The target is a putative restriction endonuclease domain-containing protein from Nocardioides.

Target sequence: MVELEVPPIERRRMSYAEWWALPEKPKSEWVDGEVVIVNVPPSLDHSDSGNGLRDALKSSLPGIKVYTDVPLRLPRNRVRRPDLMAFDHRPAGEPVEETPILVVEVLSRGTHTVDVLEKAPEYAEAGIGQFWIIDPEARTLDVYCLTDSRWEPLLRLDDFARSGEVVVADHGTVRLELGQVLGG

Starting minibinder: MKLKEIVKEIKKYFDDEEVLDAKAKGNIIFIQFEDFILIYNPKTGIAITVSDDGIELLNLPPHKLEEE

In silico complex, binder last:
């Protein structure tokens, strides 16, 4: 039998004000009265993928604004920090309270499955139009579109299907090549 | 519903493939199939598959998991 891994996520009760006053590192999020601290160290692959996708978005979508790890206010009393989020303008608020065009999560070893399970419905409830998931270990990009409050697949890139395009609503078409997205 | 009942319903979405193991941790259900693990939140219906090919996000019916 394969043992199931649970990511090393620390959770404890904390008011919003206490959470907001914490140092920027380690990265933490606030979920309805709990701070969620991710204790997994950053990796080169995670950073390369974030940078690679940011570059692809900016080159394909003139005027797009891409923000990294910026706190985003979501419905039901929670603040997340997506690896990337995109807007067609500079949003207002700290934390940001406007809905991004899309959010990106770059999976890390040991945290990826529970994060996706928790965040996917939260991003859907917020009305975020697309949810992009990069798995540097598996070397994949998966793009989901929000349709009737559900995440429907739009595109998957992997080592066998290395390039493609995604229409991002009224903002244009993003051309994607897996090597660029993964940064190598 | 009890864990076994939920597993029986959920496996129907995978051609009734053999379930090798299943357990719950909190409100999250883990179901081991031969080639992948399904990690499923019965409250929301959101699930992911985890395999050598990475993950895939999918939508399944929600169910209420009862305490044993």
């Amino acid at each position: 039998m394969v043992e199931l891994e649970v990511p090393p996520i620390e959770r404890r009760r904390m008011s919003y004000a206490e959470w907001w006053a914490l140092p920027e590192k380690p990265k933490s999020e606030w979920v309805d009265g709990e701070v969620v601290i991710v204790n997994v160290p950053p990796s080169l692959d995670h950073s390369d993928s974030g940078n690679g996708l940011r570059d692809a978005l900016k080159s394909s979508l003139p005027g797009i604004k891409v923000y990294t790890d910026v706190p985003l206010r979501l419905p039901r009393n929670r603040v997340r920090r997506p690896d990337l989020m995109a807007f067609d303008h500079r949003p207002a608020g700290e934390p940001v309270e406007e809905t991004p065009i899309l959010v990106v999560e770059v999976l890390s070893r040991g945290t990826h499955t529970v994060d996706v399970l928790e965040k996917a419905p939260e991003y859907a409830e917020a009305g975020i139009g697309q949810f992009w998931i990069i798995d540097p270990e598996a070397r994949t990009l998966d793009v989901y579109c929000l349709t009737d409050s559900r995440w429907e697949p739009l595109l998957r890139l992997d080592d066998f299907a290395r390039s493609g395009e995604v229409v991002v609503a009224d903002h244009g078409t993003v051309r994607l090549e897996l090597g660029q997205v993964l940064g190598g | 519903m009890k864990l076994k009942e939920i597993v029986k319903e959920i496996k129907k979405y995978f051609d009734d493939e053999e379930v090798l193991d299943a357990k719950a941790k909190g409100n999250i259900i883990f179901i081991q199939f031969e080639d992948f693990i399904l990690i499923y939140n019965p409250k929301t219906g959101i699930a992911i598959t985890v395999s050598d090919d990475g993950i895939e996000l999918l939508n399944l019916p929600p169910h209420k998991l009862e305490e044993e």

All structures here are computed, and every statement about binding rests on a predicted score for the interface, not on a measurement.

## Variant 1: Phe30Trp

Phe30, on the binder's second strand, rests against the target's Leu4. With tryptophan, predicted affinity is essentially unchanged, and the starting design remains the baseline. The larger ring meets the target's Val114 instead, and binder Ile37 also leaves Leu4, suggesting that contact with Leu4 matters little.

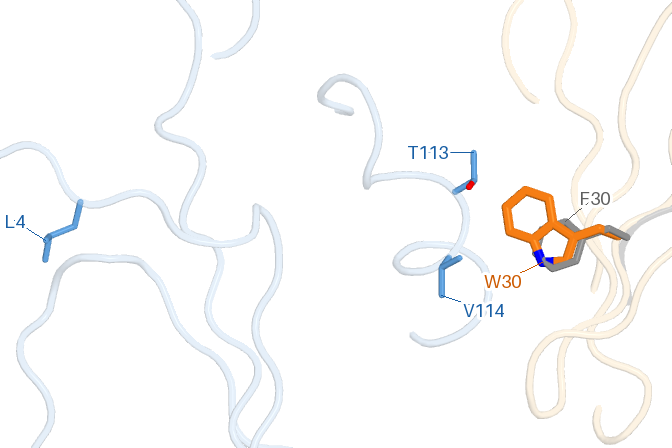
Phe30Trp beside target Leu4, Thr113 and Val114, with the old side chain in gray, the new one in orange and target residues in blue. Here and below, any dashes link polar atoms that lie close in one sampled model; the discussion ignores those that don't recur across predictions.

## Variant 2: Asn41Tyr

Asn41, on the binder's third strand, only grazes Leu117 in a target helix. The modelled interface deteriorates with tyrosine, which is dropped. The ring packs against target Leu117 and Pro121, while binder Ile37 loses Leu4, as it did harmlessly in variant 1. These contacts do not explain the decline.

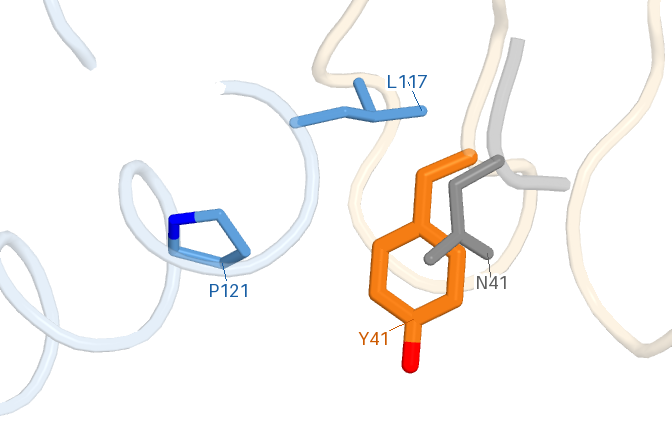
Asn41Tyr with target Leu117 and Pro121.

## Variant 3: Glu56Arg

On the binder's fifth strand, Glu56 makes faint contact with the target's Tyr144. Predicted affinity is higher with arginine, and this variant becomes the baseline. Arg56 lies against the target's Arg156, and binder Phe30 and Ile37 both release Leu4. Two positive charges would ordinarily repel, but arginines can stack their flat guanidinium groups, so packing may outweigh the repulsion.

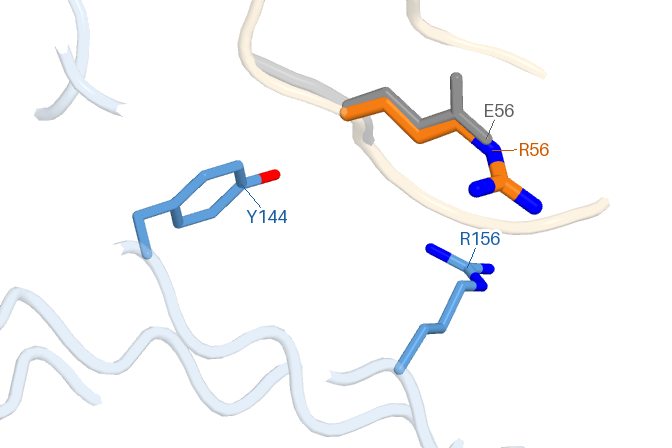
Glu56Arg with target Tyr144 and Arg156.

## Variant 4: Ile46Phe

Ile46, on the binder's fourth strand, sits against the target helix at Leu117, Ala120 and Pro121. The phenylalanine variant is superior by the score and is carried forward. Its ring gives up Leu117, keeps Ala120 and Pro121, and reaches Trp151 on a target strand. Spanning helix and strand with one flat hydrophobic group is the likely benefit.

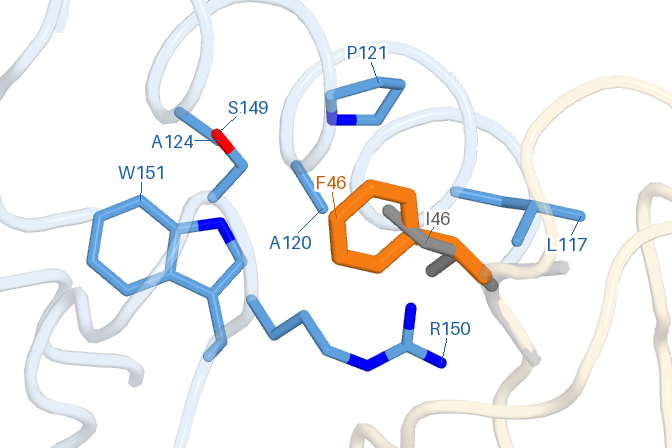
Ile46Phe among target residues including Leu117, Ala120, Pro121 and Trp151.

## Variant 5: Leu57Tyr

Leu57, on the binder's fifth strand, nestles among the target's Ala120, Phe131, Tyr144 and Trp151, and forms a backbone hydrogen bond with Tyr144. Tyrosine gives much lower predicted affinity, so leucine stays. The hydrogen bond survives, but Phe131 is no longer contacted, and binder Ile55 loses target Val116. A long, rigid ring with a polar tip probably cannot settle into this hydrophobic pocket.

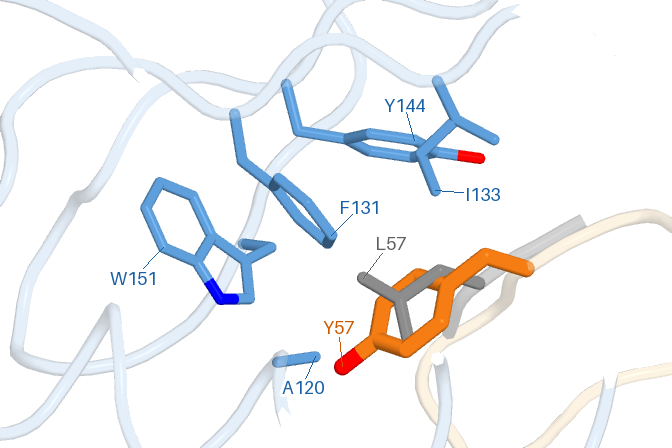
Leu57Tyr with target Ala120, Phe131, Ile133, Tyr144 and Trp151.

## Variant 6: Phe46Tyr

The binder's Phe46 touches the target's Ala120, Pro121 and Trp151. Adding a hydroxyl improves the modelled interface, and Tyr46 joins Arg56 in the baseline. Tyrosine retains all three contacts, adds packing on target Arg150 and hydrogen bonds to the backbone of Trp151. Binder Asn59 also gains a hydrogen bond to target Glu152. The hydroxyl seems to supply a polar anchor without disturbing the ring's fit.

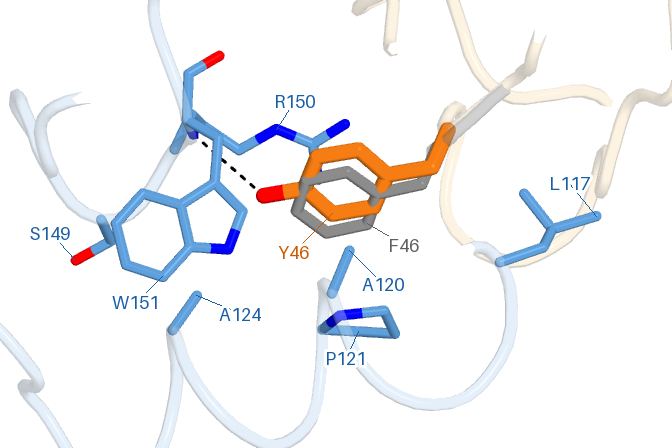
Phe46Tyr among target residues including Ala120, Pro121, Arg150 and Trp151.

## Variant 7: Leu57Ile

Binder Leu57 occupies the pocket formed by target Ala120, Phe131, Tyr144 and Trp151. Its isomer is inferior by the score and is not kept. Isoleucine holds Phe131 and Tyr144 but trades Ala120 and Trp151 for Val116 and Ile133. Elsewhere, binder Tyr46 loses its hydrogen bond to Trp151, Ile55 its backbone bond to target Arg156, and Ile48 its contact with target Thr113. Branching nearer the backbone may shift how the binder sits.

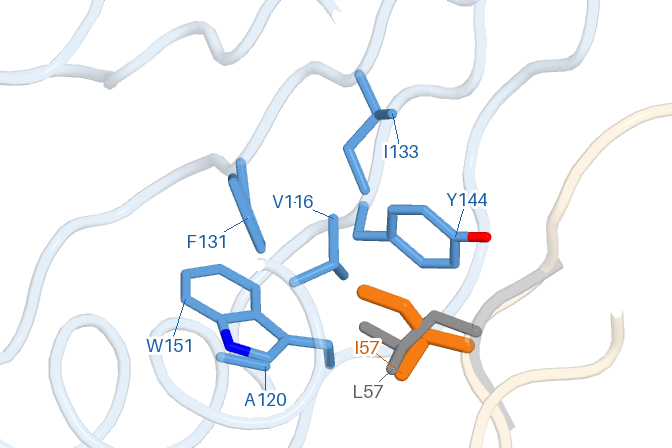
Leu57Ile with target Val116, Ala120, Phe131, Ile133, Tyr144 and Trp151.

## Variant 8: Ile39Leu

In the baseline, Ile39 on the binder's third strand just brushes the target's Thr113 and Leu117. Leucine makes no appreciable difference to the score, so isoleucine remains. The new side chain skims those residues and target Val114, apparently too lightly for its shape to matter.

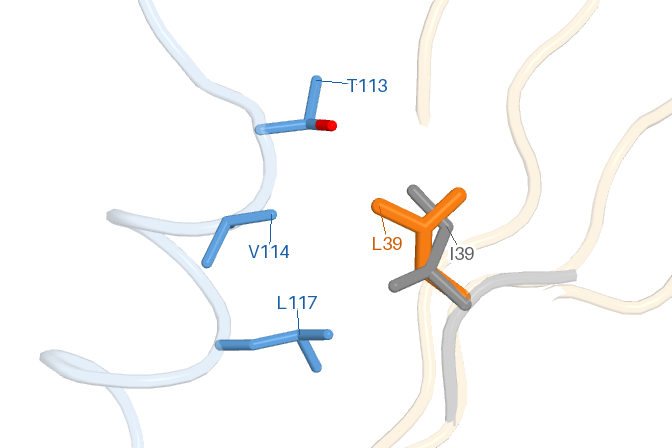
Ile39Leu with target Thr113, Val114 and Leu117.

## Variant 9: Ile48Val

From the binder's fourth strand, Ile48 presses on Thr113, Val116 and Leu117 of the target helix. Predicted affinity holds steady with valine, and the baseline stands. All three contacts persist, so isoleucine's extra carbon appears dispensable.

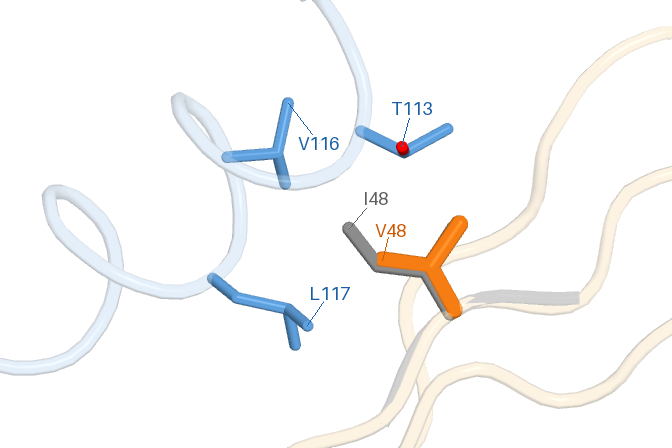
Ile48Val with target Thr113, Val116 and Leu117.

## Variant 10: Tyr46Trp

Binder Tyr46 contacts target Ala120, Pro121, Arg150 and Trp151, and hydrogen bonds to the Trp151 backbone. With tryptophan the modelled interface deteriorates sharply, and tyrosine is retained. The indole touches the same residues plus Ala124, but the hydrogen bond is gone. Binder Thr44 also loses its backbone bond to Arg150, and Ile48 comes off target Val116 and Leu117. The extra bulk plausibly pushes neighbouring residues away from the target.

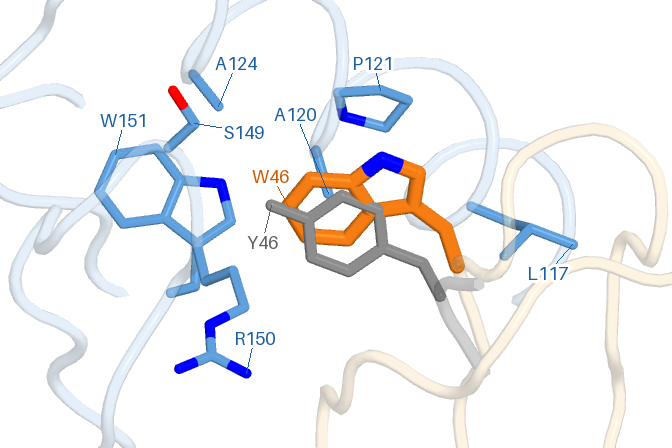
Tyr46Trp among target residues including Ala120, Pro121, Ala124, Arg150 and Trp151.

## Variant 11: Tyr46His

The binder's Tyr46 links the target helix to Arg150 and Trp151. Histidine is far inferior by the score and is set aside. It packs only against target Pro121, with no hydrogen bond to Trp151. Binder Thr44 and Ile48 suffer the same losses as with tryptophan, although Leu57 picks up target Ile133. This smaller, more polar ring is probably too short to bridge the site.

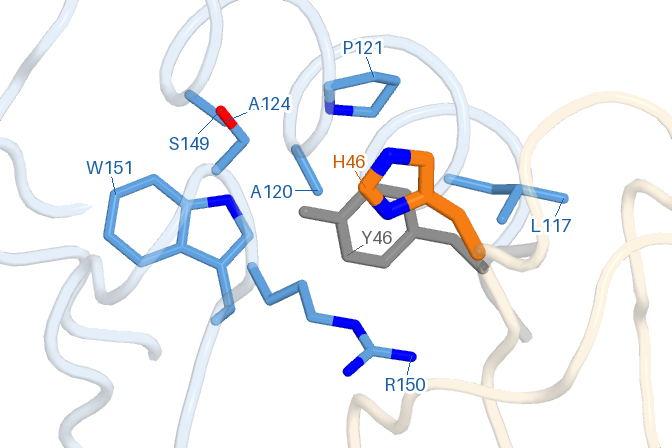
Tyr46His among target residues including Pro121, Arg150 and Trp151.

## Variant 12: Ala47Gly

Ala47, on the binder's fourth strand, is in marginal contact with the target's Leu117. The modelled interface is about as good with glycine, and the baseline keeps alanine. The faint contact remains, and binder Ile39 now packs against target Thr113. The methyl group seems to contribute little.

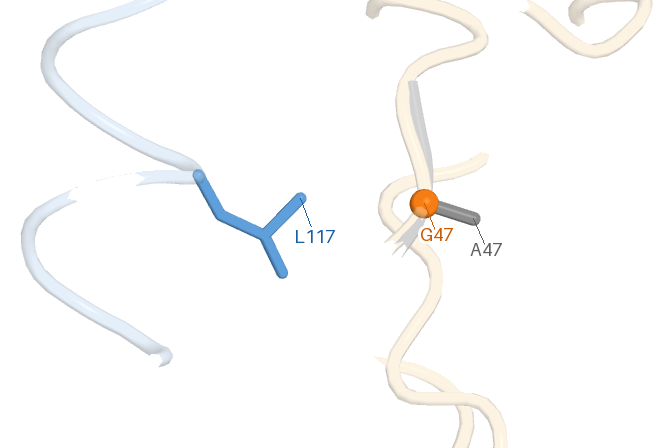
Ala47Gly with target Leu117.

## Variant 13: Leu57Val

Binder Leu57 reaches target Ala120, Phe131, Tyr144 and Trp151. Predicted affinity is far lower with valine, which is discarded. Only Tyr144 remains, through packing and the backbone hydrogen bond. Binder Thr44 and Tyr46 lose their hydrogen bonds to the target, and Tyr46 comes away from Arg150. Valine likely leaves the pocket underfilled, unsettling the contacts around it.

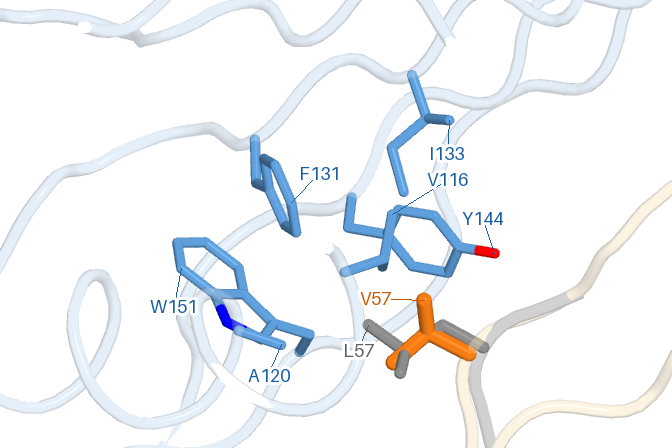
Leu57Val with target Val116, Ala120, Phe131, Ile133, Tyr144 and Trp151.

## Variant 14: Ile39Lys

Binder Ile39 lies at the fringe of target Thr113 and Leu117. The lysine variant is level with the baseline by the score and is not adopted. Lysine hydrogen bonds to Thr113, but at a peripheral position such a bond may do little more than replace one to water.

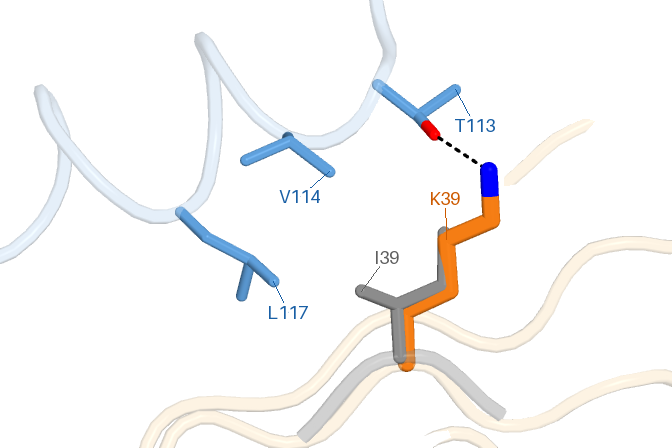
Ile39Lys with target Thr113, Val114 and Leu117.

## Variant 15: Ile55Val

Ile55, on the binder's fifth strand, touches the target's Leu107, Thr113 and Val116, and forms a backbone hydrogen bond with Arg156. Valine leaves predicted affinity about where it was, so isoleucine stays. The shorter side chain keeps Leu107 and Thr113, while the Val116 contact and the hydrogen bond disappear. Neither looks essential in this setting.

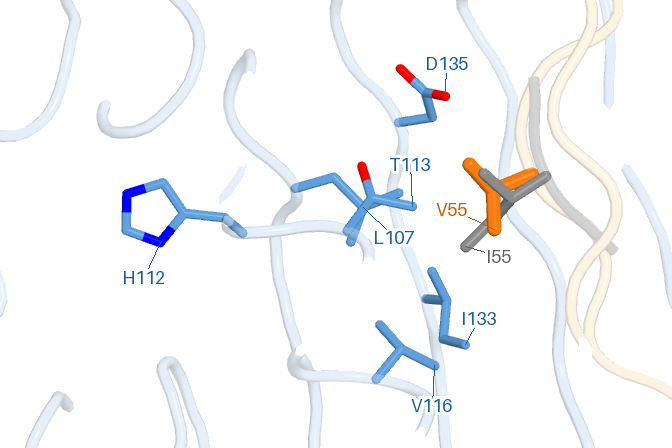
Ile55Val among target residues including Leu107, Thr113 and Val116.

## Variant 16: Gly45Asn

Gly45, on the binder's fourth strand, scarcely meets the target's Arg150. The score is much the same with asparagine, and the baseline is unchanged. Asn45 forms a backbone hydrogen bond with Arg150, and binder His63 gains packing and a hydrogen bond with target Glu152. The cost of shedding water may offset these polar additions.

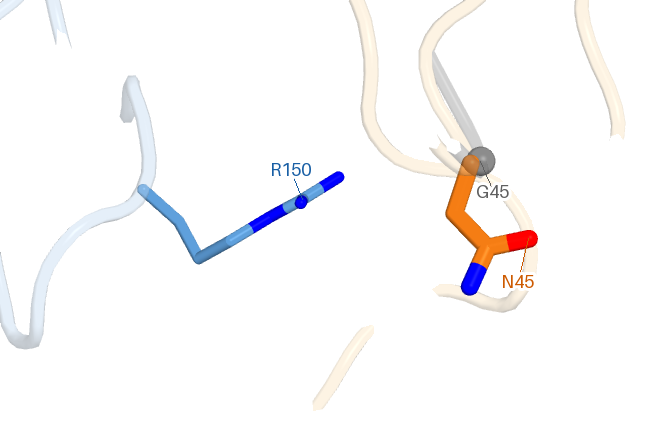
Gly45Asn with target Arg150.

## Variant 17: Tyr46Asp

Binder Tyr46 covers target Ala120, Pro121, Arg150 and Trp151, with its hydrogen bond to the Trp151 backbone. Aspartate brings much lower predicted affinity and is not carried forward. It touches only Pro121. Binder Thr44 and Ile55 lose their backbone bonds to target Arg150 and Arg156, and Ile48 leaves target Thr113, though Leu57 gains target Ile133. A short, charged side chain presumably cannot replace the ring on this largely nonpolar surface.

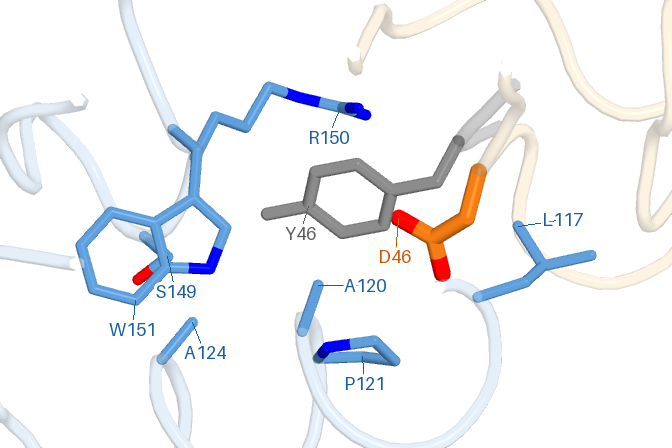
Tyr46Asp among target residues including Pro121, Arg150 and Trp151.

## Final design

The best design is variant 6, which carries Ile46Tyr + Glu56Arg relative to the start. It is far superior to the starting design by the score, and its interface is predicted with confidence.

Final sequence: MKLKEIVKEIKKYFDDEEVLDAKAKGNIIFIQFEDFILIYNPKTGYAITVSDDGIRLLNLPPHKLEEE

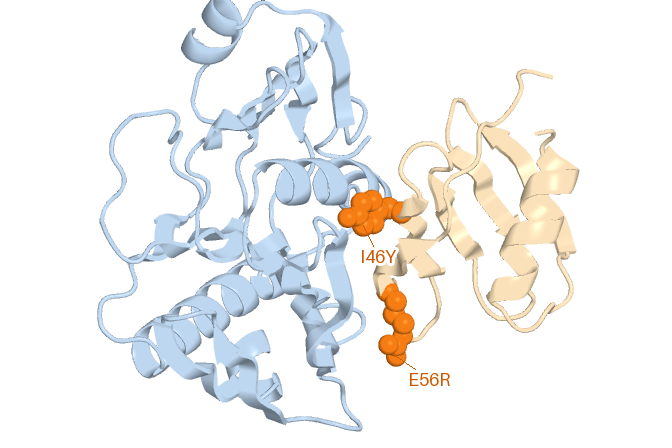
The final complex, with the target in pale blue, the binder in pale orange and the changed side chains, Tyr46 and Arg56, as orange spheres.

## What the target wants

The predictions favor a binder whose fourth and fifth strands cover the hydrophobic surface between the target's helix and strands, with binder positions 46 and 57 the most sensitive of those tested. Position 46 prefers a six-membered aromatic ring spanning target Pro121 and Trp151, ideally tyrosine, which also hydrogen bonds to the Trp151 backbone. Position 57 prefers leucine, the only residue tried that touches target Ala120, Phe131, Tyr144 and Trp151 together. At position 56, arginine is favored over glutamate despite the neighbouring target Arg156.

Binder positions 48 and 55 provide supporting packing on the helix, and each accepts isoleucine or valine. Binder Thr44, Asp53 and Asn59 add hydrogen bonds to the target's strands, but were not varied. The substitutions tried at binder positions 30, 39, 45 and 47 are neutral.

The predictions argue against tryptophan, histidine or aspartate at 46, tyrosine or the beta-branched isoleucine and valine at 57, and tyrosine at 41. Extra contacts alone do not reliably improve the modelled interface, which responds most to side chains that fit the two central sites.